# Changing a nanobody's interface with a *Coprococcus catus* protein

The target is a predicted transcriptional regulator from *Coprococcus catus*, or possibly one domain of it.

Target sequence: MSERNSMTDRLQKAAAELFVLSFLMIEDSYPYQLVKDIKIMTHGLVEYSEAGLYPVISRLLNSGMISSYIITLESGRDRTYYRIEEDGKKRWRTLKDEYDKFIRISHLITERSED

Starting nanobody, numbered sequentially along the chain: EVQLVESGGGLVQAGDSLRLSCTASGRINILHYVAWFRQAPGKEREFVSVIRLSDGSTDYADSVRGRFSISADSAKNTVYLQMNSLKPEDTAVYYCAVLVIRGRDNPWSESNARHWGQGTQVTVSS

All structures here are computed models, and all effects on binding are predicted from them rather than measured.

## R104P

Arg104, in the binder's CDR3 loop, rests against target Tyr69 and lies near another positive side chain, target Arg83. With proline in its place, predicted affinity is much higher, and the mutant becomes the best design so far.

Pro104 keeps the Tyr69 contact. Binder Ser54, Ile101 and Pro107 gain contacts with target Ile40, Glu27 and Tyr81, respectively, while binder Leu31 leaves target Ile26. The gain probably reflects relief of charge repulsion, and the proline ring may also stiffen the loop.

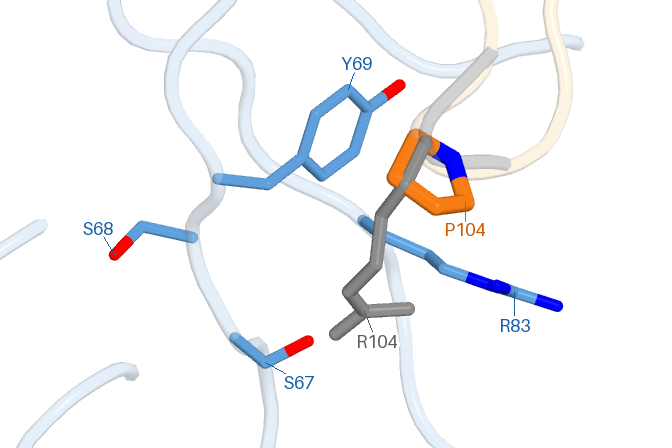
R104P, with the old side chain in gray, the new one in orange, and target Ser67, Ser68, Tyr69 and Arg83 in blue. Only one of the repeated predictions is pictured each time, with dashes for its possible hydrogen bonds; the text follows the consensus of the predictions, so the two can differ.

## Y33R and D105T

In the binder, CDR1 Tyr33 hydrogen-bonds to target Gln33, and CDR3 Asp105 only grazes target Ile71. Changing them to arginine and threonine, respectively, is predicted to be beneficial, and both changes are carried forward.

Arg33 retains the hydrogen bond and adds a salt bridge to target Glu27, while Thr105 stays peripheral. Binder Leu31 returns to target Ile26, whose backbone now hydrogen-bonds with binder His32. The new charge pair is a plausible contributor, but this mutant cannot separate the two changes.

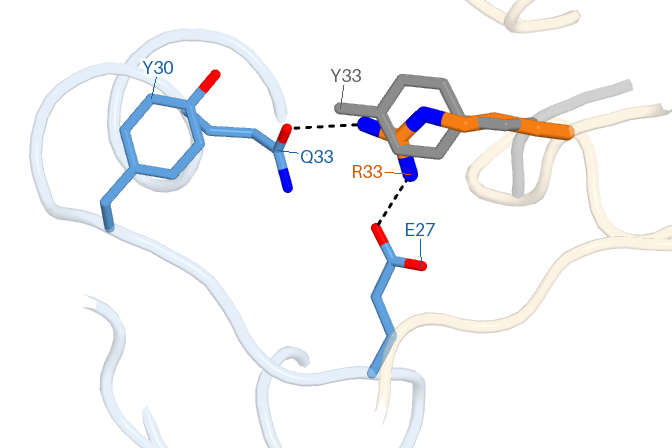
Y33R beside target Glu27, Tyr30 and Gln33.

## I101H

Binder Ile101, in CDR3, lies against target Glu27 and Tyr81, and its backbone hydrogen-bonds to target Glu27 and Asp28. The histidine mutant is expected to be a weaker binder than the best design so far and is set aside.

His101 preserves these interactions and also presses against Asp28. However, binder His32 loses its hydrogen bond to target Ile26, and binder Pro107 leaves target Ile71. A flat, polar ring may fit here less well than a branched hydrocarbon.

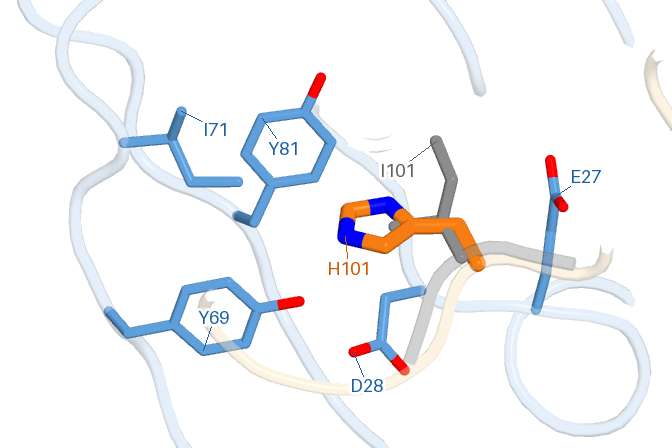
I101H among target Glu27, Asp28, Tyr69, Ile71 and Tyr81.

## L99V

Binder Leu99, in CDR3, makes only marginal contact with target Glu27. Shortening it to valine is predicted to be neutral, and leucine is retained.

Val99 has the same marginal contact. Neither aliphatic side chain seems to contribute much directly to the interface.

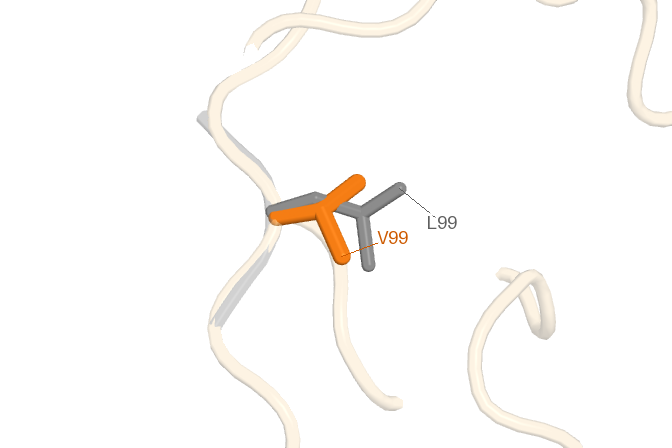
L99V, with no target residue near enough to be drawn.

## L99F

The same leucine, at the fringe of target Glu27, now becomes phenylalanine. Predicted affinity is much lower, so the change is dropped.

Phe99 makes no consistent contact with the target. Binder His32 separates from target Ile26, and binder Ile101 no longer packs against target Glu27. The larger ring probably crowds the binder's own loops, showing how a peripheral residue can disturb contacts made by others.

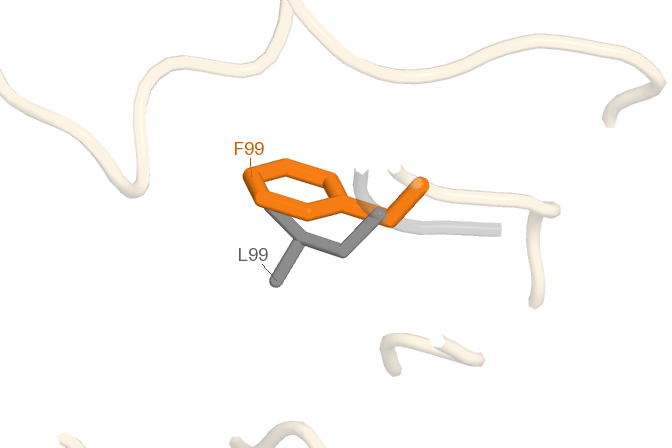
L99F, with no target residue within drawing distance.

## N29D

Binder Asn29, in CDR1, brushes target Ile26. Aspartate, similar in shape but negatively charged, leaves predicted affinity about the same and is not adopted.

Asp29 has no persistent target partner, and binder His32 loses its contacts with Ile26. That loss has little apparent cost, so it is unlikely to explain the outcomes of other mutants by itself.

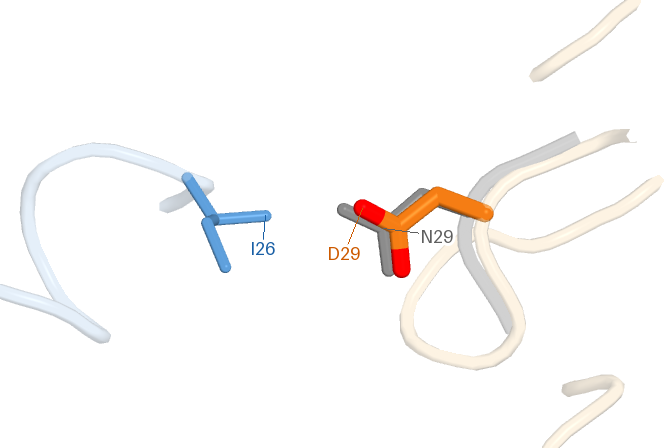
N29D near target Ile26.

## G103E

The backbone of binder Gly103, in CDR3, hydrogen-bonds to target Asp28, Tyr69 and Arg83. Introducing glutamate is predicted to be strongly deleterious, and glycine stays.

The mutant cannot be placed reliably on the target, so its contacts are unknown. Glycine allows close approach and unusual backbone angles, either of which an added side chain could prevent.

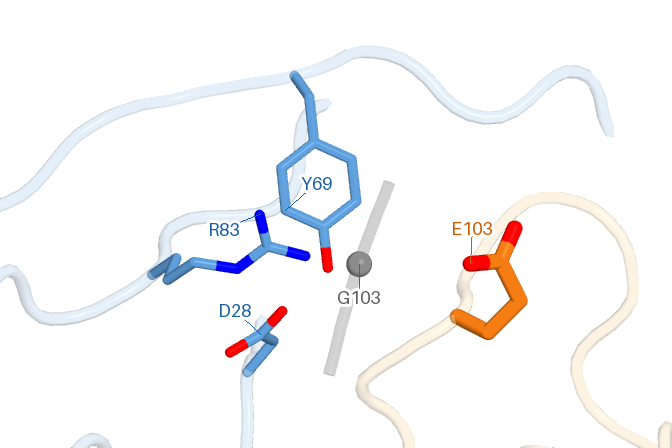
G103E with target Asp28, Tyr69 and Arg83.

## G103K

Lysine places a positive charge at the same binder position, where glycine bonds to target Asp28, Tyr69 and Arg83. This mutant is expected to be a much weaker binder and is discarded.

Lys103 only skims Asp28, the backbone hydrogen bonds disappear, and binder Pro107 loses target Ile71. Since both charges fare poorly, the likelier problem is limited space or backbone geometry.

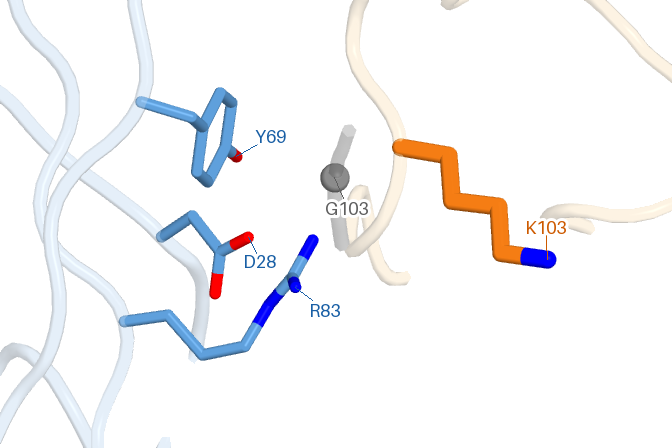
G103K with target Asp28, Tyr69 and Arg83.

## P104Q

Binder Pro104 sits against target Tyr69. When it becomes glutamine, predicted affinity is lower, so the best design so far keeps proline.

Gln104 still meets Tyr69, and the contacts do not explain the difference. Because glutamine is also uncharged, proline seems to offer more than the removal of arginine's charge, perhaps by restraining the loop in a suitable shape.

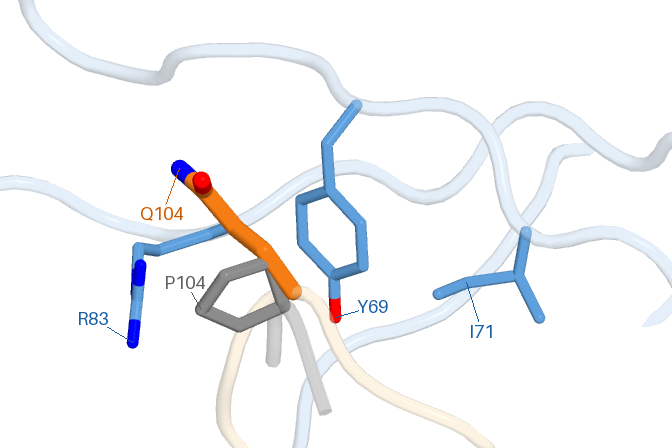
P104Q beside target Tyr69, Ile71 and Arg83.

## L31Y

Binder Leu31, in CDR1, occupies a largely hydrophobic patch formed by target Phe23, Ile26, Asp37 and Met41. The change to tyrosine is predicted to be neutral and is not carried forward.

Tyr31 reaches target Ile40 and hydrogen-bonds to the Met41 backbone. It also gives up Ile26, while binder Ile30 loses contact with Met41. These gains and losses may roughly cancel.

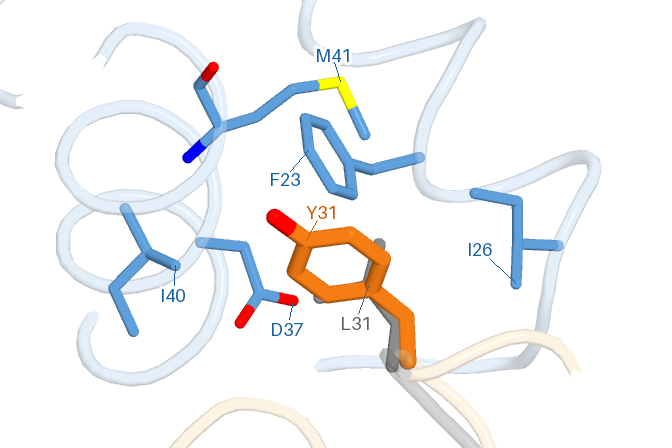
L31Y among target Phe23, Ile26, Asp37, Ile40 and Met41.

## R33V

Binder Arg33 forms a salt bridge with target Glu27 and a hydrogen bond with target Gln33. Valine here gives much lower predicted affinity, and arginine is kept.

Val33 makes neither interaction, and binder His32 disengages from target Ile26. A new hydrogen bond from binder Ser54 to target Asp37 evidently does not compensate. This single change supports a role for arginine's reach and charge, although it does not reveal whether D105T contributes anything.

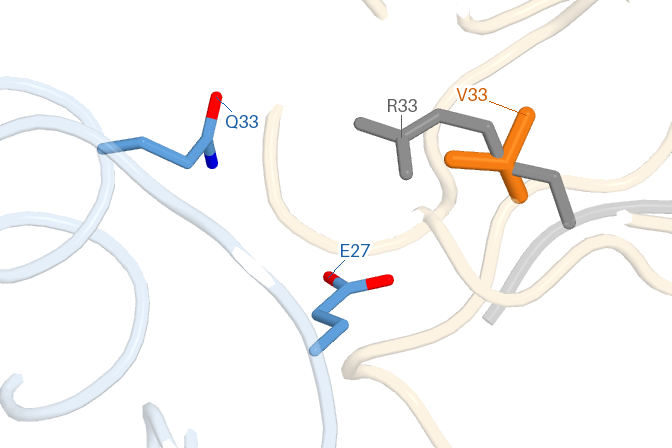
R33V opposite target Glu27 and Gln33.

## D55Y and R102S

Binder Asp55, in CDR2, forms a salt bridge with target Lys36. Binder Arg102, in CDR3, pairs with target Asp28, lies against Glu27 and hydrogen-bonds to the target backbone at Leu24, Met25 and Ile26. With tyrosine at 55 and serine at 102, the mutant is expected to be a weaker binder, and neither change is kept.

Tyr55 packs against target Gln33 and Lys36, while Ser102 scarcely reaches target Asp28 and Tyr69. Binder Leu31 and His32 lose target Ile26, although binder Ser54 gains a hydrogen bond to target Asp37. The lost salt bridges and backbone bonds probably matter, but the cost cannot be assigned to either change alone.

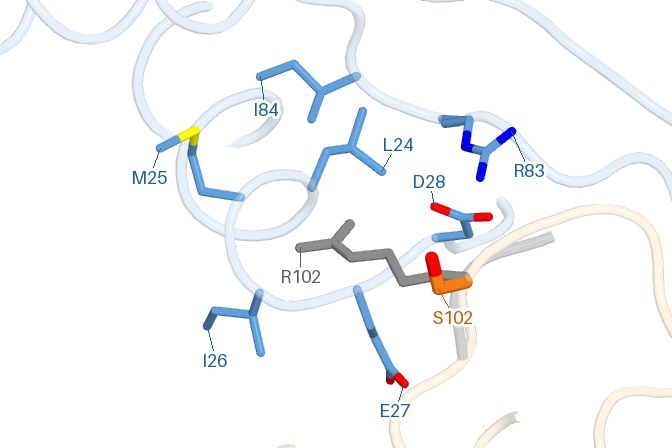
R102S with target Leu24 through Asp28, Arg83 and Ile84.

## R102H and G103F

Binder Arg102 engages the target from Leu24 through Asp28, and its neighbor Gly103 bonds to target Asp28, Tyr69 and Arg83. Replacing them with histidine and phenylalanine is predicted to be highly deleterious, leaving the best design so far unchanged.

No dependable bound arrangement emerges. The result agrees with the other replacements of Gly103, though losing the arginine may contribute too.

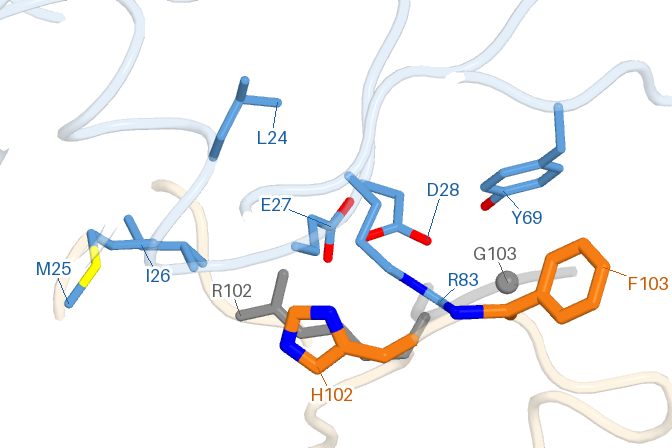
R102H and G103F with target Leu24 through Asp28, Tyr69 and Arg83.

## I101R

Binder Ile101, which touches target Glu27, Asp28 and Tyr81, is changed to arginine. Predicted affinity is far lower, and isoleucine remains.

Arg101 keeps the backbone bonds and packing but forms no salt bridge with either acidic residue. In CDR1, binder Ile30 loses target Met41, while Leu31 loses its packing and His32 its hydrogen bond with target Ile26. A long, charged side chain may be hard to accommodate here, even with opposite charges nearby.

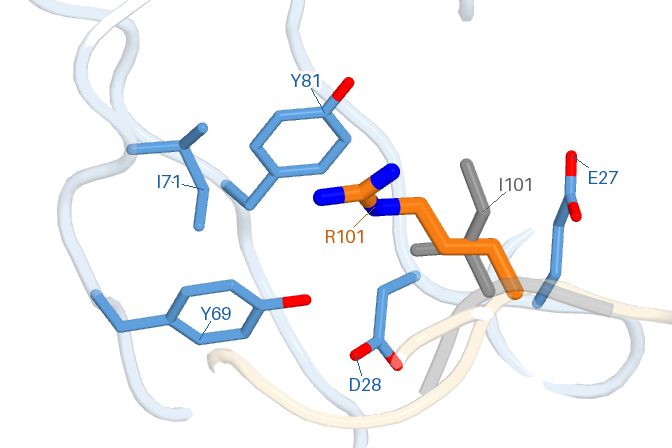
I101R among target Glu27, Asp28, Tyr69, Ile71 and Tyr81.

## I101T

Threonine is branched like binder Ile101 but presents a smaller, more polar surface to target Glu27 and Tyr81. The change is predicted to be deleterious and is not retained.

Thr101 preserves the existing interactions and adds packing against target Asp28, so the contacts offer no clear explanation. Taken together, histidine, arginine and threonine suggest that isoleucine's hydrophobic character and shape matter.

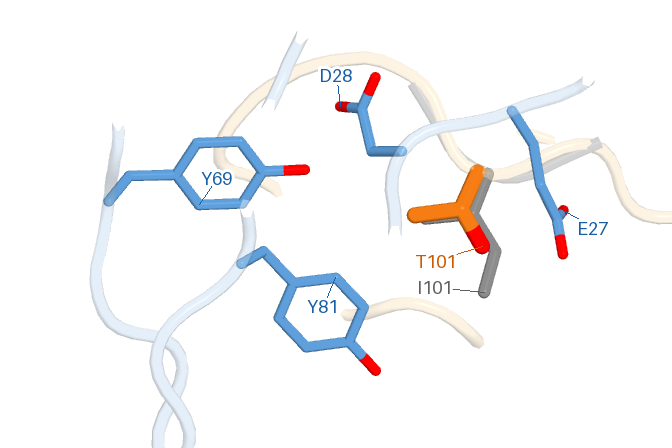
I101T beside target Glu27, Asp28, Tyr69 and Tyr81.

## L31F

Phenylalanine replaces binder Leu31 against target Phe23, Ile26, Asp37 and Met41. The mutant is expected to be a stronger binder and becomes the best design so far.

Phe31 keeps all these partners and adds target Ile40, although binder Ile30 loses Met41. Unlike tyrosine, it extends across the patch without giving up Ile26. A ring with no hydroxyl to accommodate may settle more easily onto this mostly nonpolar surface.

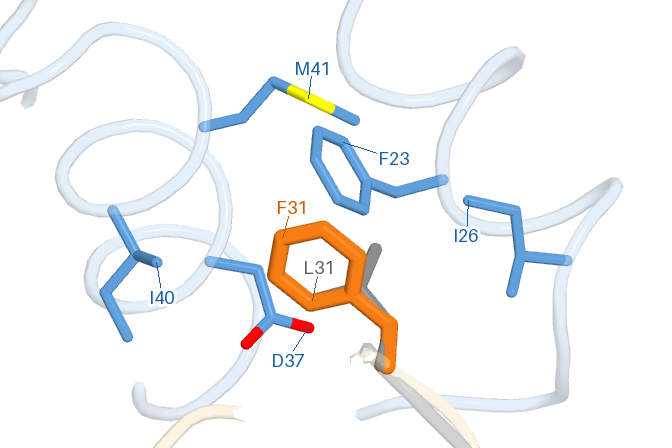
L31F among target Phe23, Ile26, Asp37, Ile40 and Met41.

## The final design: L31F, Y33R, R104P and D105T

The best design overall carries these four changes. Its predicted affinity is much higher than that of the starting nanobody, and its interface is modelled with confidence.

Final sequence: EVQLVESGGGLVQAGDSLRLSCTASGRINIFHRVAWFRQAPGKEREFVSVIRLSDGSTDYADSVRGRFSISADSAKNTVYLQMNSLKPEDTAVYYCAVLVIRGPTNPWSESNARHWGQGTQVTVSS

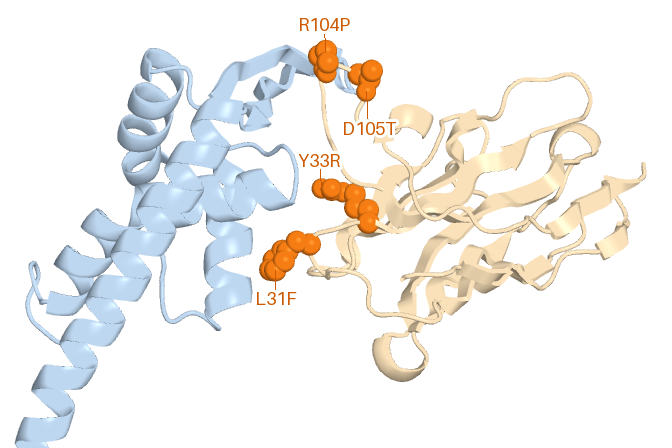
The final complex, with the target in pale blue, the binder in pale orange and the changed side chains as orange spheres.

## What this target wants from a binder

The predictions favor well-placed arginines around the target's acidic residues. Binder Arg33 pairs with target Glu27, binder Arg52 with target Glu27 and Asp37, and binder Arg102 with target Asp28. Binder Asp55 complements target Lys36. Among these binder residues, only Arg33 is tested by a single change.

For packing, the models favor phenylalanine at binder position 31, against the hydrophobic patch on the target's helices, and isoleucine at 101, against target Tyr81. The rest of CDR3 appears to rely on shape. Gly103 lets its backbone hydrogen-bond to the target, Pro104 rests on target Tyr69, and Pro107 meets target Ile71 and Tyr81.

In the binder, the predictions argue against adding a side chain at 103, placing a polar or charged one at 101, introducing a bulky ring at 99, shortening Arg33 to valine, or replacing Pro104, especially with a positive residue beside target Arg83.